Mutating a nanobody against a DUF4054 protein

The target is a DUF4054 domain-containing protein from Bacillota: MVYVDSTYYTNNYGGKLVKSDDFIRLSSMATAYINQITMGRITDDVIDPVKMATCAVMDELFKQEKGPEIASESAGKESRSYVASGKSNEQKLNEAARVWLASTGLLYRGLE

The starting nanobody, numbered sequentially along its chain, is: QVQLQESGGGLVQAGGSLRLSCAASGTISNLDFRGWYRQAPGKEREFVATITRQGNTFYADSVKGRFTISRDNAKNTVYLQMNSLKPEDTAVYYCAVIELGFSFRYYWGQGTQVTVSS

The predicted pose of the binder on its target:
């Protein structure tokens, strides 16, 4: 079960990164992440923030599957290094979800 | 720490088949997706196939009907059966484990080269 469909993503959230071919996969992954960090406590009274958080997590998952950004070398060379931002992939996902869920009480204690 | 080891890549004629394997070592939570991604020279890494722990599968349109993803949870291994290979399938294929348990993590293999000659 997923919280959002492609119409919600495009029209309500205004998403542009996740295309139809990737939607079901990424919405399934984002839903699993949201359920984990909320400990399955989602109810109808907070469903709208949850839908927005799901969309935000989908965008972040899409970005992460493109691979890490090159931190130390760029033009003309193949180089693999970690992202220079200092944030882990988990921190970026958590921050994407917190934009929408922080005021809901669903993230009590959080995973961090 | 999870480590991933891909195998099964190589050179094959167009129309041929290859089977990729990816064995994971280390402890992975009970909630994970396993997948295959590929990267051709000068292109971004692209999604190929993903399978949930329960066995639900997702495929890129370019490989539907030709590629089959499967997993053996007891062996901690994911497979990609690639049939009817085309020169356009030439790429480095990366195994991924997407851990969704206590914390979200992508684990990536080092990649295995698949080359399809015409």
């Amino acid at each position: 079960m997923v919280y959002v469909d492609s119409t919600y993503y495009t029209n309500n959230y205004g998403g542009k990164l996740v295309k139809s071919d990737d939607f079901i996969r990424l919405s399934s992954m984002a839903t699993a992440y949201i359920n984990q960090i909320t400990m399955g406590r989602i109810t109808d009274d907070v469903i709208d923030p949850v839908k927005m958080a799901t969309c935000a997590v989908m965008d972040e998952l899409f970005k992460q599957e493109k691979g890490p950004e090159i931190a130390s070398e760029s033009a003309g060379k193949e180089s693999r290094s970690y992202v220079a931002s200092g944030k882990s992939n988990e921190q970026k996902l958590n921050e994407a979800a917190r934009v929408w869920l922080a005021s809901t009480g669903l993230l009590y204690r959080g995973l961090e | 720490q999870v480590q991933l080891q891909e195998s099964g890549g190589g050179l094959v004629q167009a129309g041929g088949s290859l089977r990729l394997s990816c064995a994971a070592s280390g402890t992975i939570s009970n909630l994970d997706f396993r997948g295959w991604y590929r990267q051709a020279p000068g292109k971004e890494r692209e999604f190929v196939a993903t399978i949930t722990r329960q066995g639900n599968t997702f495929y890129a349109d370019s490989v539907k009907g030709r590629f089959t993803i499967s997993r053996d949870n007891a062996k901690n291994t994911v497979y990609l059966q690639m049939n009817s290979l085309k020169p356009e399938d030439t790429a480095v294929y990366y195994c991924a484990v997407i851990e969704l348990g206590f914390s979200f993590r992508y684990y990536w293999g080092q990649g295995t080269q698949v080359t399809v000659s015409s």

Every structure and binding outcome here comes from prediction, and none has been measured.

Problem: In round 1, what does the CDR1 mutation F33->Y do to the starting design?

Solution: Predicted binding is about the same. Like the phenylalanine, the tyrosine rests against target M29, and its hydroxyl adds a hydrogen bond to target S28. Binder Y106 also reaches target E65. These additions bring no clear benefit, so the starting design remains the incumbent, the best so far.

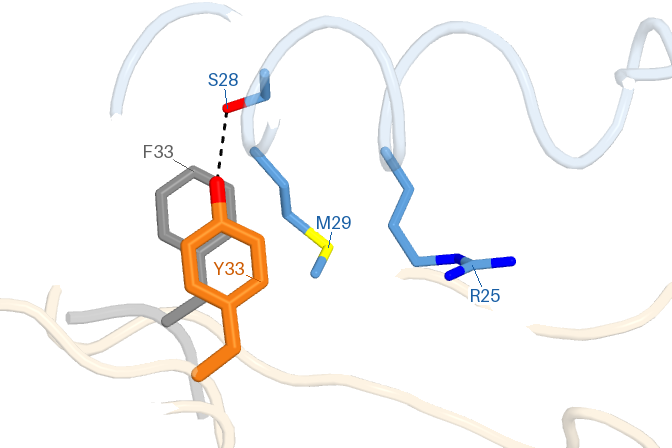
F33->Y near target R25, S28 and M29, with the old side chain gray, the new one orange and target residues blue. In every panel, a dashed line is a polar contact in that particular model; the text follows the consensus of the predictions, so the two can differ.

Problem: Round 2 pairs F58->Y in CDR2 with Y106->G in CDR3. How does the pair fare?

Solution: It is predicted to bind worse and cannot be placed reliably on the target. In the incumbent, F58 lies against target I24 and R25, and Y106 against target Q64. Tyrosine keeps a ring while glycine discards one, making position 106 the likelier cause.

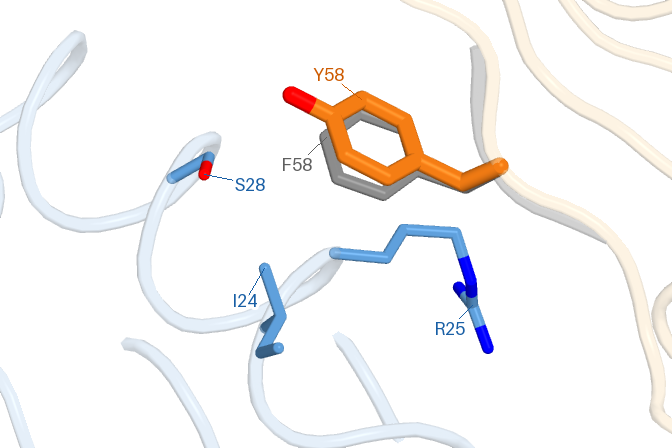
F58->Y, laid onto the incumbent's pose, with target I24, R25 and S28.

Problem: What comes of L31->R in CDR1 with G101->N in CDR3, in round 3?

Solution: The variant is predicted to bind more weakly, and its position is uncertain. Binder L31 only grazes target A32 and Q36, while the backbone of G101 hydrogen-bonds to that glutamine. Either the new charge or the loss of glycine's flexibility could disturb this arrangement.

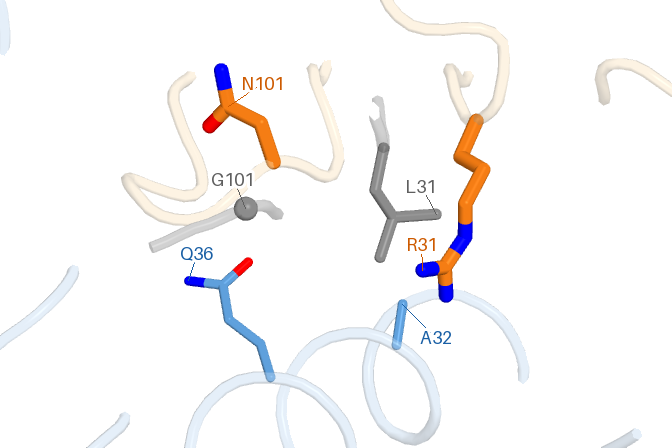
G101->N and L31->R with target A32 and Q36.

Problem: Round 4 tries F104->D in CDR3. What happens?

Solution: Predicted binding is worse, with no dependable docking. The binder's phenylalanine sits against target Y33, L61 and L93, a largely hydrophobic patch. Aspartate probably pays heavily to shed its water there, and it brings a negative charge near target E90.

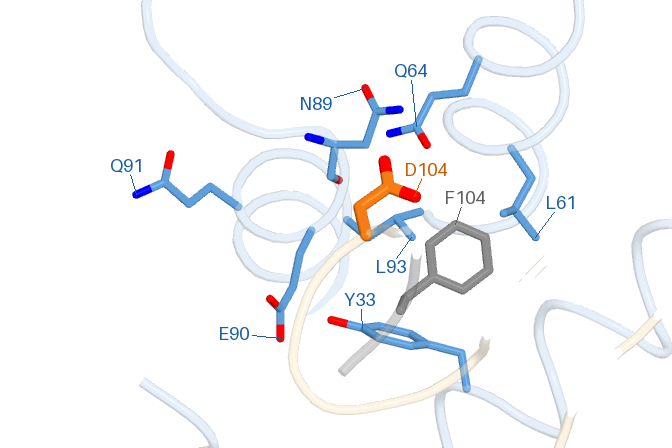
F104->D, laid onto the incumbent's pose, with target Y33, L61, E90, L93 and neighbors.

Problem: In round 5, how does T50->D in CDR2 do alongside Y106->G?

Solution: This pair is predicted to bind worse and finds no convincing orientation. Binder T50 brushes target R25, so aspartate might have offered a charge partner, but glycine again removes the ring beside target Q64. Two setbacks sharing Y106->G suggest, without proving, that this ring matters.

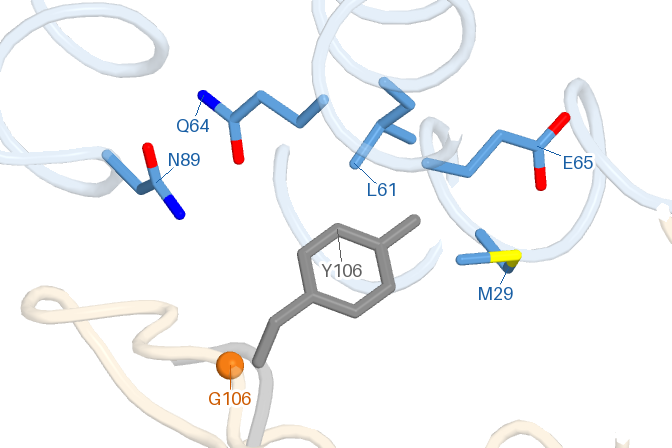
Y106->G, laid onto the incumbent's pose, with target M29, L61, Q64, E65 and N89.

Problem: Round 6 combines R53->S in CDR2 with I98->T in CDR3. Which way does it go?

Solution: The design is predicted to bind more weakly, and its placement is unresolved. Binder R53 has no consistent target partner, whereas I98 leans on target M29. A smaller, more polar threonine may cover that methionine poorly, though the serine could contribute too.

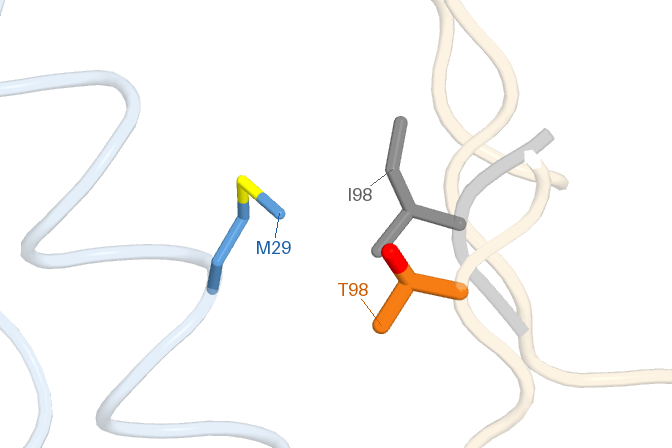
I98->T with target M29.

Problem: What do F33->K and F58->L do together in round 7?

Solution: They are predicted to make binding worse, leaving no trustworthy docking. The binder gives up its rings against target M29 and against target I24 and R25. Lysine also brings positive charge toward that arginine, so several explanations remain open.

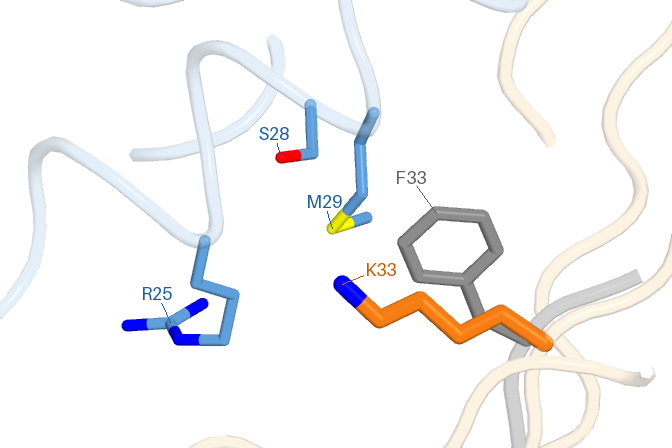
F33->K, laid onto the incumbent's pose, with target R25, S28 and M29.

Problem: Round 8 tests F58->N alone. What is the result?

Solution: The nanobody is predicted to bind more weakly and has no settled position. A short, polar asparagine probably cannot replace the broad surface that phenylalanine presents to target I24 and the long side chain of R25.

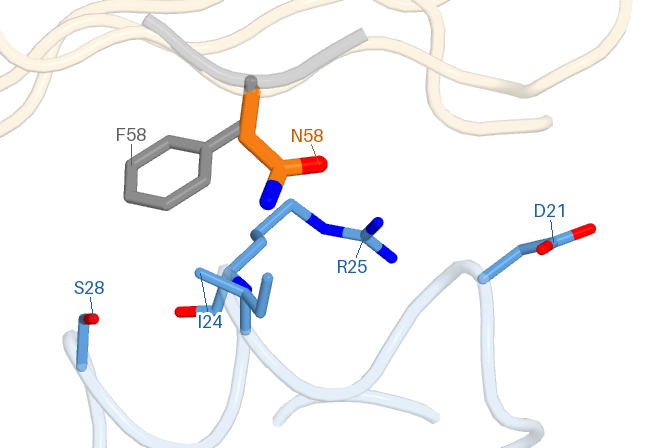
F58->N with target D21, I24, R25 and S28.

Problem: Round 9 changes CDR3 with G101->T, F104->Q and Y106->R. How does it compare?

Solution: It is predicted to bind worse, again without a reliable placement. Polar side chains replace the binder's rings at the target's Y33, L61 and L93 patch and at Q64, while threonine may constrain the backbone facing target Q36. No single mutation can be blamed, and the starting design is still the incumbent.

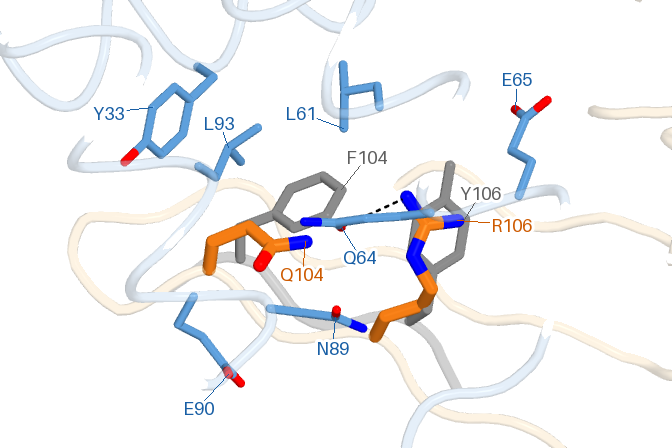
F104->Q and Y106->R with target Y33, L61, Q64, E65, L93 and neighbors.

Problem: What follows from L31->M, F104->T and Y106->W in round 10?

Solution: The variant is predicted to bind far more tightly and becomes the incumbent, with all three mutations carried forward. Binder W106 spans target M29, Q64 and E65 and hydrogen-bonds to Q64, where tyrosine only rested on the glutamine. Binder M31 settles against target A32, and T104 keeps only target L93 from the old ring's patch.

The nanobody also shifts, bringing its L100 onto target M29 and Y33. The broad indole and smaller threonine may together let CDR3 seat differently, but the credit belongs to the set.

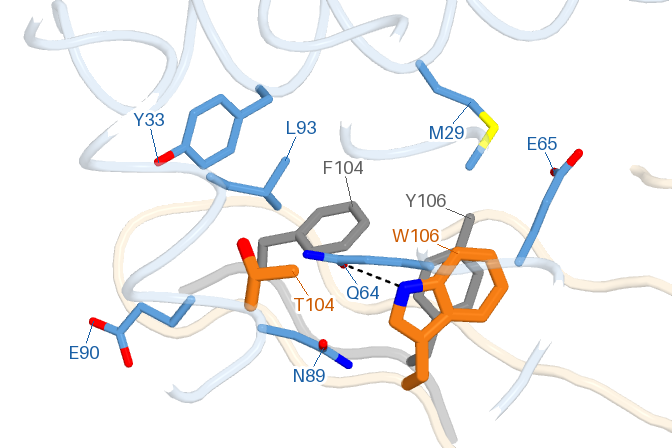
Y106->W and F104->T with target M29, Y33, Q64, E65, L93 and neighbors.

Problem: In round 11, how do G101->W and F102->I in CDR3 affect this incumbent?

Solution: Predicted binding is weaker. Binder W101 presses on target Q36 and makes a backbone hydrogen bond to it, where glycine now only skims the surface. But F102 lay across target Q36, I37, M39 and Y108, and isoleucine merely grazes target E90. The loss seems to outweigh the gain.

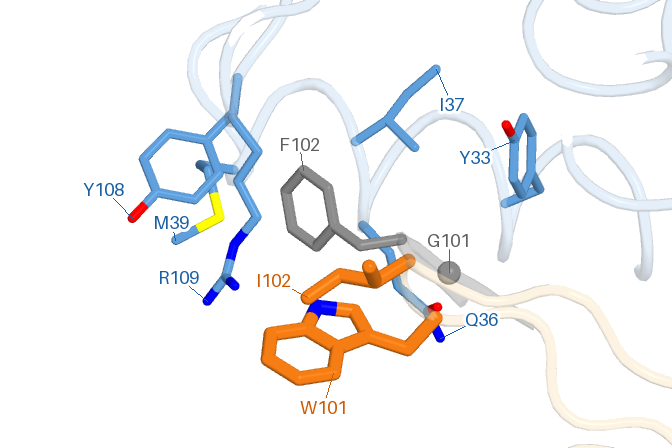
F102->I and G101->W with target Y33, Q36, I37, M39, Y108 and R109.

Problem: Round 12 tries G101->I with F102->L. What happens?

Solution: This version is also predicted to bind worse. Binder I101 gains the same contacts with target Q36, and framework D61 touches target D21, but L102 has no lasting partner. The loop may prefer its ring at 102, its glycine at 101, or both.

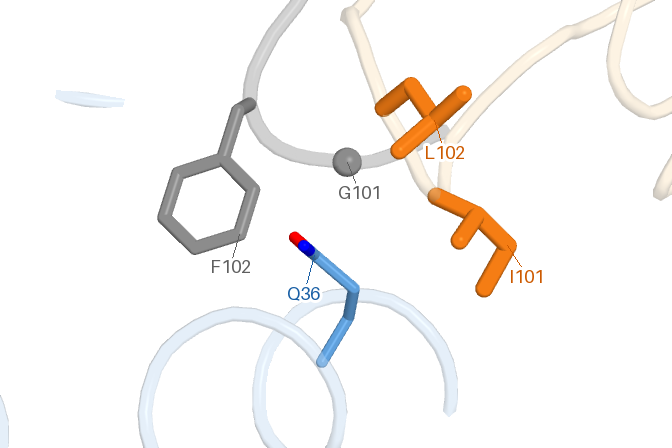
F102->L and G101->I with target Q36, the old binder laid onto the new pose.

Problem: What does I98->R do in round 13?

Solution: It is predicted to bind far more weakly, with no credible docking. The binder's isoleucine contacts target M29, close to L61 and L93. Burying a charged arginine among these hydrophobic side chains is likely to be costly.

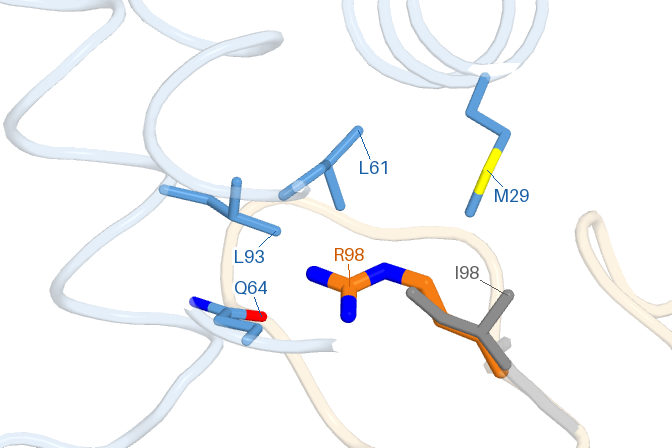
I98->R, laid onto the incumbent's pose, with target M29, L61, Q64 and L93.

Problem: Round 14 tries T104->I. How does it fare?

Solution: The design is predicted to bind worse. Isoleucine extends from target L93 to Y33 and L61, and binder S103 touches target E90. However, binder L100 loses target M29 and Y33, and F102 loses target I37. Filling the patch from position 104 appears to displace useful neighbors.

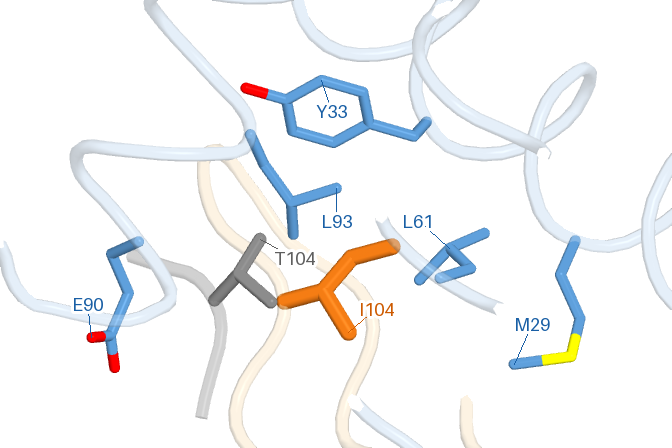
T104->I with target M29, Y33, L61, E90 and L93.

Problem: In round 15, what is the effect of L100->I in CDR3?

Solution: The mutant is predicted to bind more tightly and takes over as incumbent. Isoleucine keeps target M29 and Y33 and adds A32, while binder S103 gains a hydrogen bond to target E90. Binder I98 and W106 ease away from M29. Branching nearer the backbone may simply fit this helix surface better.

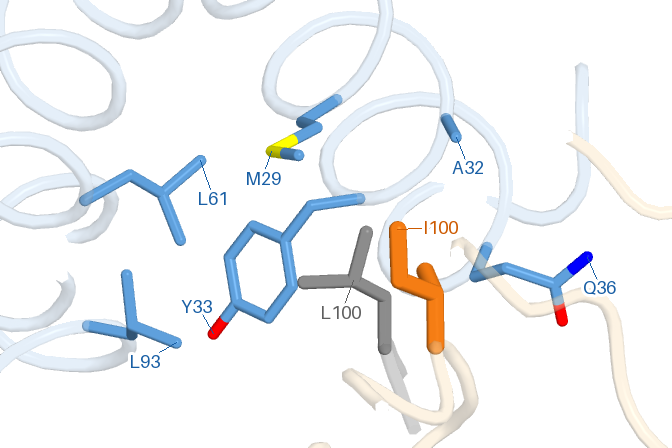
L100->I with target M29, A32, Y33, Q36, L61 and L93.

Problem: Round 16 joins F33->Y with R105->A in CDR3. What is the outcome?

Solution: Together they are predicted to bind worse. The binder's tyrosine keeps target M29 and hydrogen-bonds to the side chain and backbone of target S28. Alanine gives up arginine's faint contact with target E90, binder S103 loses its bond there, and M31 leaves target A32. Since F33->Y was neutral earlier, R105->A is the likelier cause, although the background has changed.

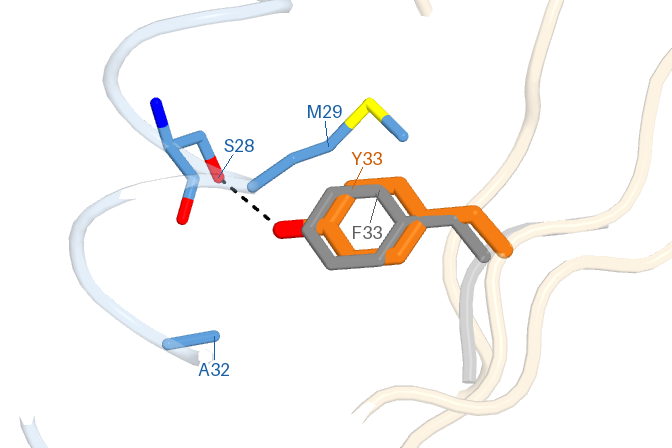
F33->Y with target S28, M29 and A32.

Problem: What about R105->E alone, in round 17?

Solution: Predicted binding is weaker. Glutamate finds no regular partner, and target E90 trades its hydrogen bond with binder S103 for bonds with T104. Although arginine hardly touches E90, its positive charge may help at a distance, which would also fit the alanine result.

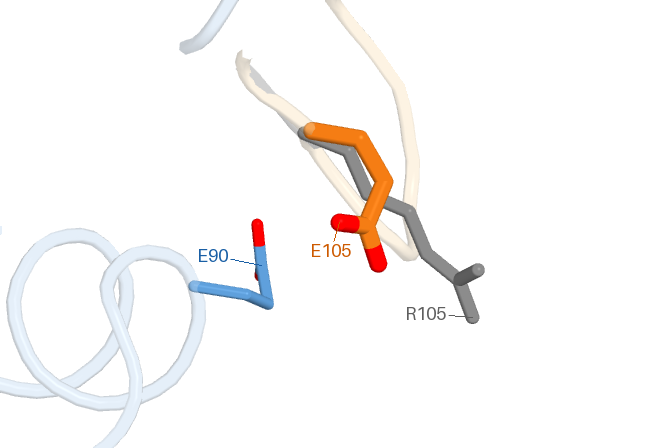
R105->E with target E90.

Problem: Round 18 brings F58->Y together with I98->F. How do they do?

Solution: The pair is predicted to bind better, and both enter the incumbent. Binder Y58 retains target I24 and R25 and adds a hydrogen bond to S28. Binder F98 lies against target M29, L61 and L93, where isoleucine only brushed the first two.

Elsewhere, binder T50 meets target R25, and D61 meets target D21 with a backbone hydrogen bond. Binder F102 loses target M39, S103 its bond to target E90, and T104 its contact with target L93. Both new rings plausibly help, but their effects are not separated.

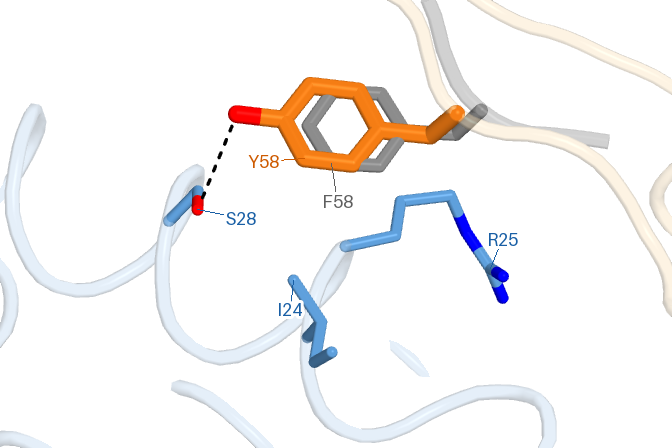
F58->Y with target I24, R25 and S28.

Problem: In round 19, what does T104->R do?

Solution: It is predicted to bind far worse, so the incumbent stays. Threonine now sits against target Y33 and E90, with a backbone hydrogen bond to the glutamate. Arginine keeps Y33, reaches target I37 and forms a salt bridge with E90, but loses the backbone bond. These contacts do not readily explain so large a drop.

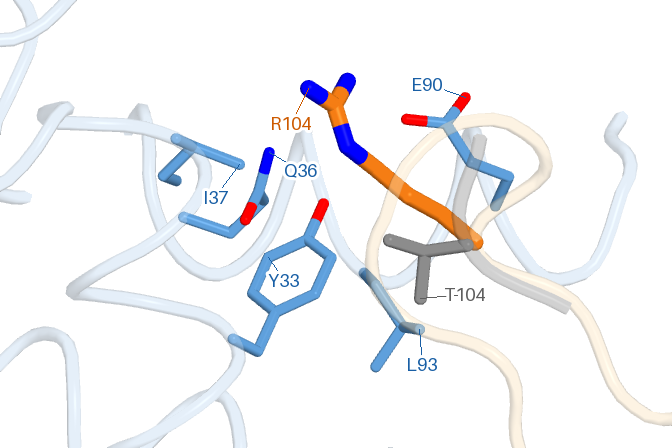
T104->R with target Y33, Q36, I37, E90 and L93.

The best design overall comes from round 18 and is predicted to bind far more tightly than the start, with a confidently modelled interface. It carries L31->M, F58->Y, I98->F, L100->I, F104->T and Y106->W: QVQLQESGGGLVQAGGSLRLSCAASGTISNMDFRGWYRQAPGKEREFVATITRQGNTYYADSVKGRFTISRDNAKNTVYLQMNSLKPEDTAVYYCAVFEIGFSTRWYWGQGTQVTVSS

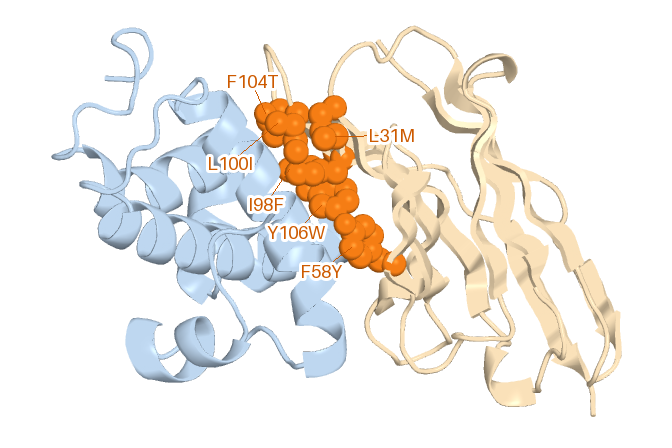
The whole final complex, target pale blue and binder pale orange, with side chains that differ from the start as orange spheres.

The predictions favor hydrophobic and aromatic coverage of this target's helices. Binder F98 covers target M29, L61 and L93, while W106 spans target M29, Q64 and E65. Branched I100 ends up against target A32 and Q36, with binder M31 also on A32. Position 104 does best in these rounds with a small threonine beside target Y33 and E90.

Rings are also favored at binder position 33, against target S28 and M29, and at 58, against target I24 and R25, where a hydroxyl can reach S28. The unchanged framework completes the modelled interface: binder F47 meets target R25, Y37 hydrogen-bonds to target E65, E44 pairs with target K66, and R45 and W108 lie around target G67.

The predictions argue for keeping binder R105 and, less certainly, G101 and F102. They disfavor shrinking the rings at 58 or 106, placing charge at 98 or 104, and enlarging T104. An added hydrogen bond or salt bridge is no guarantee of better predicted binding, so judge each mutation by what its neighbors lose as well.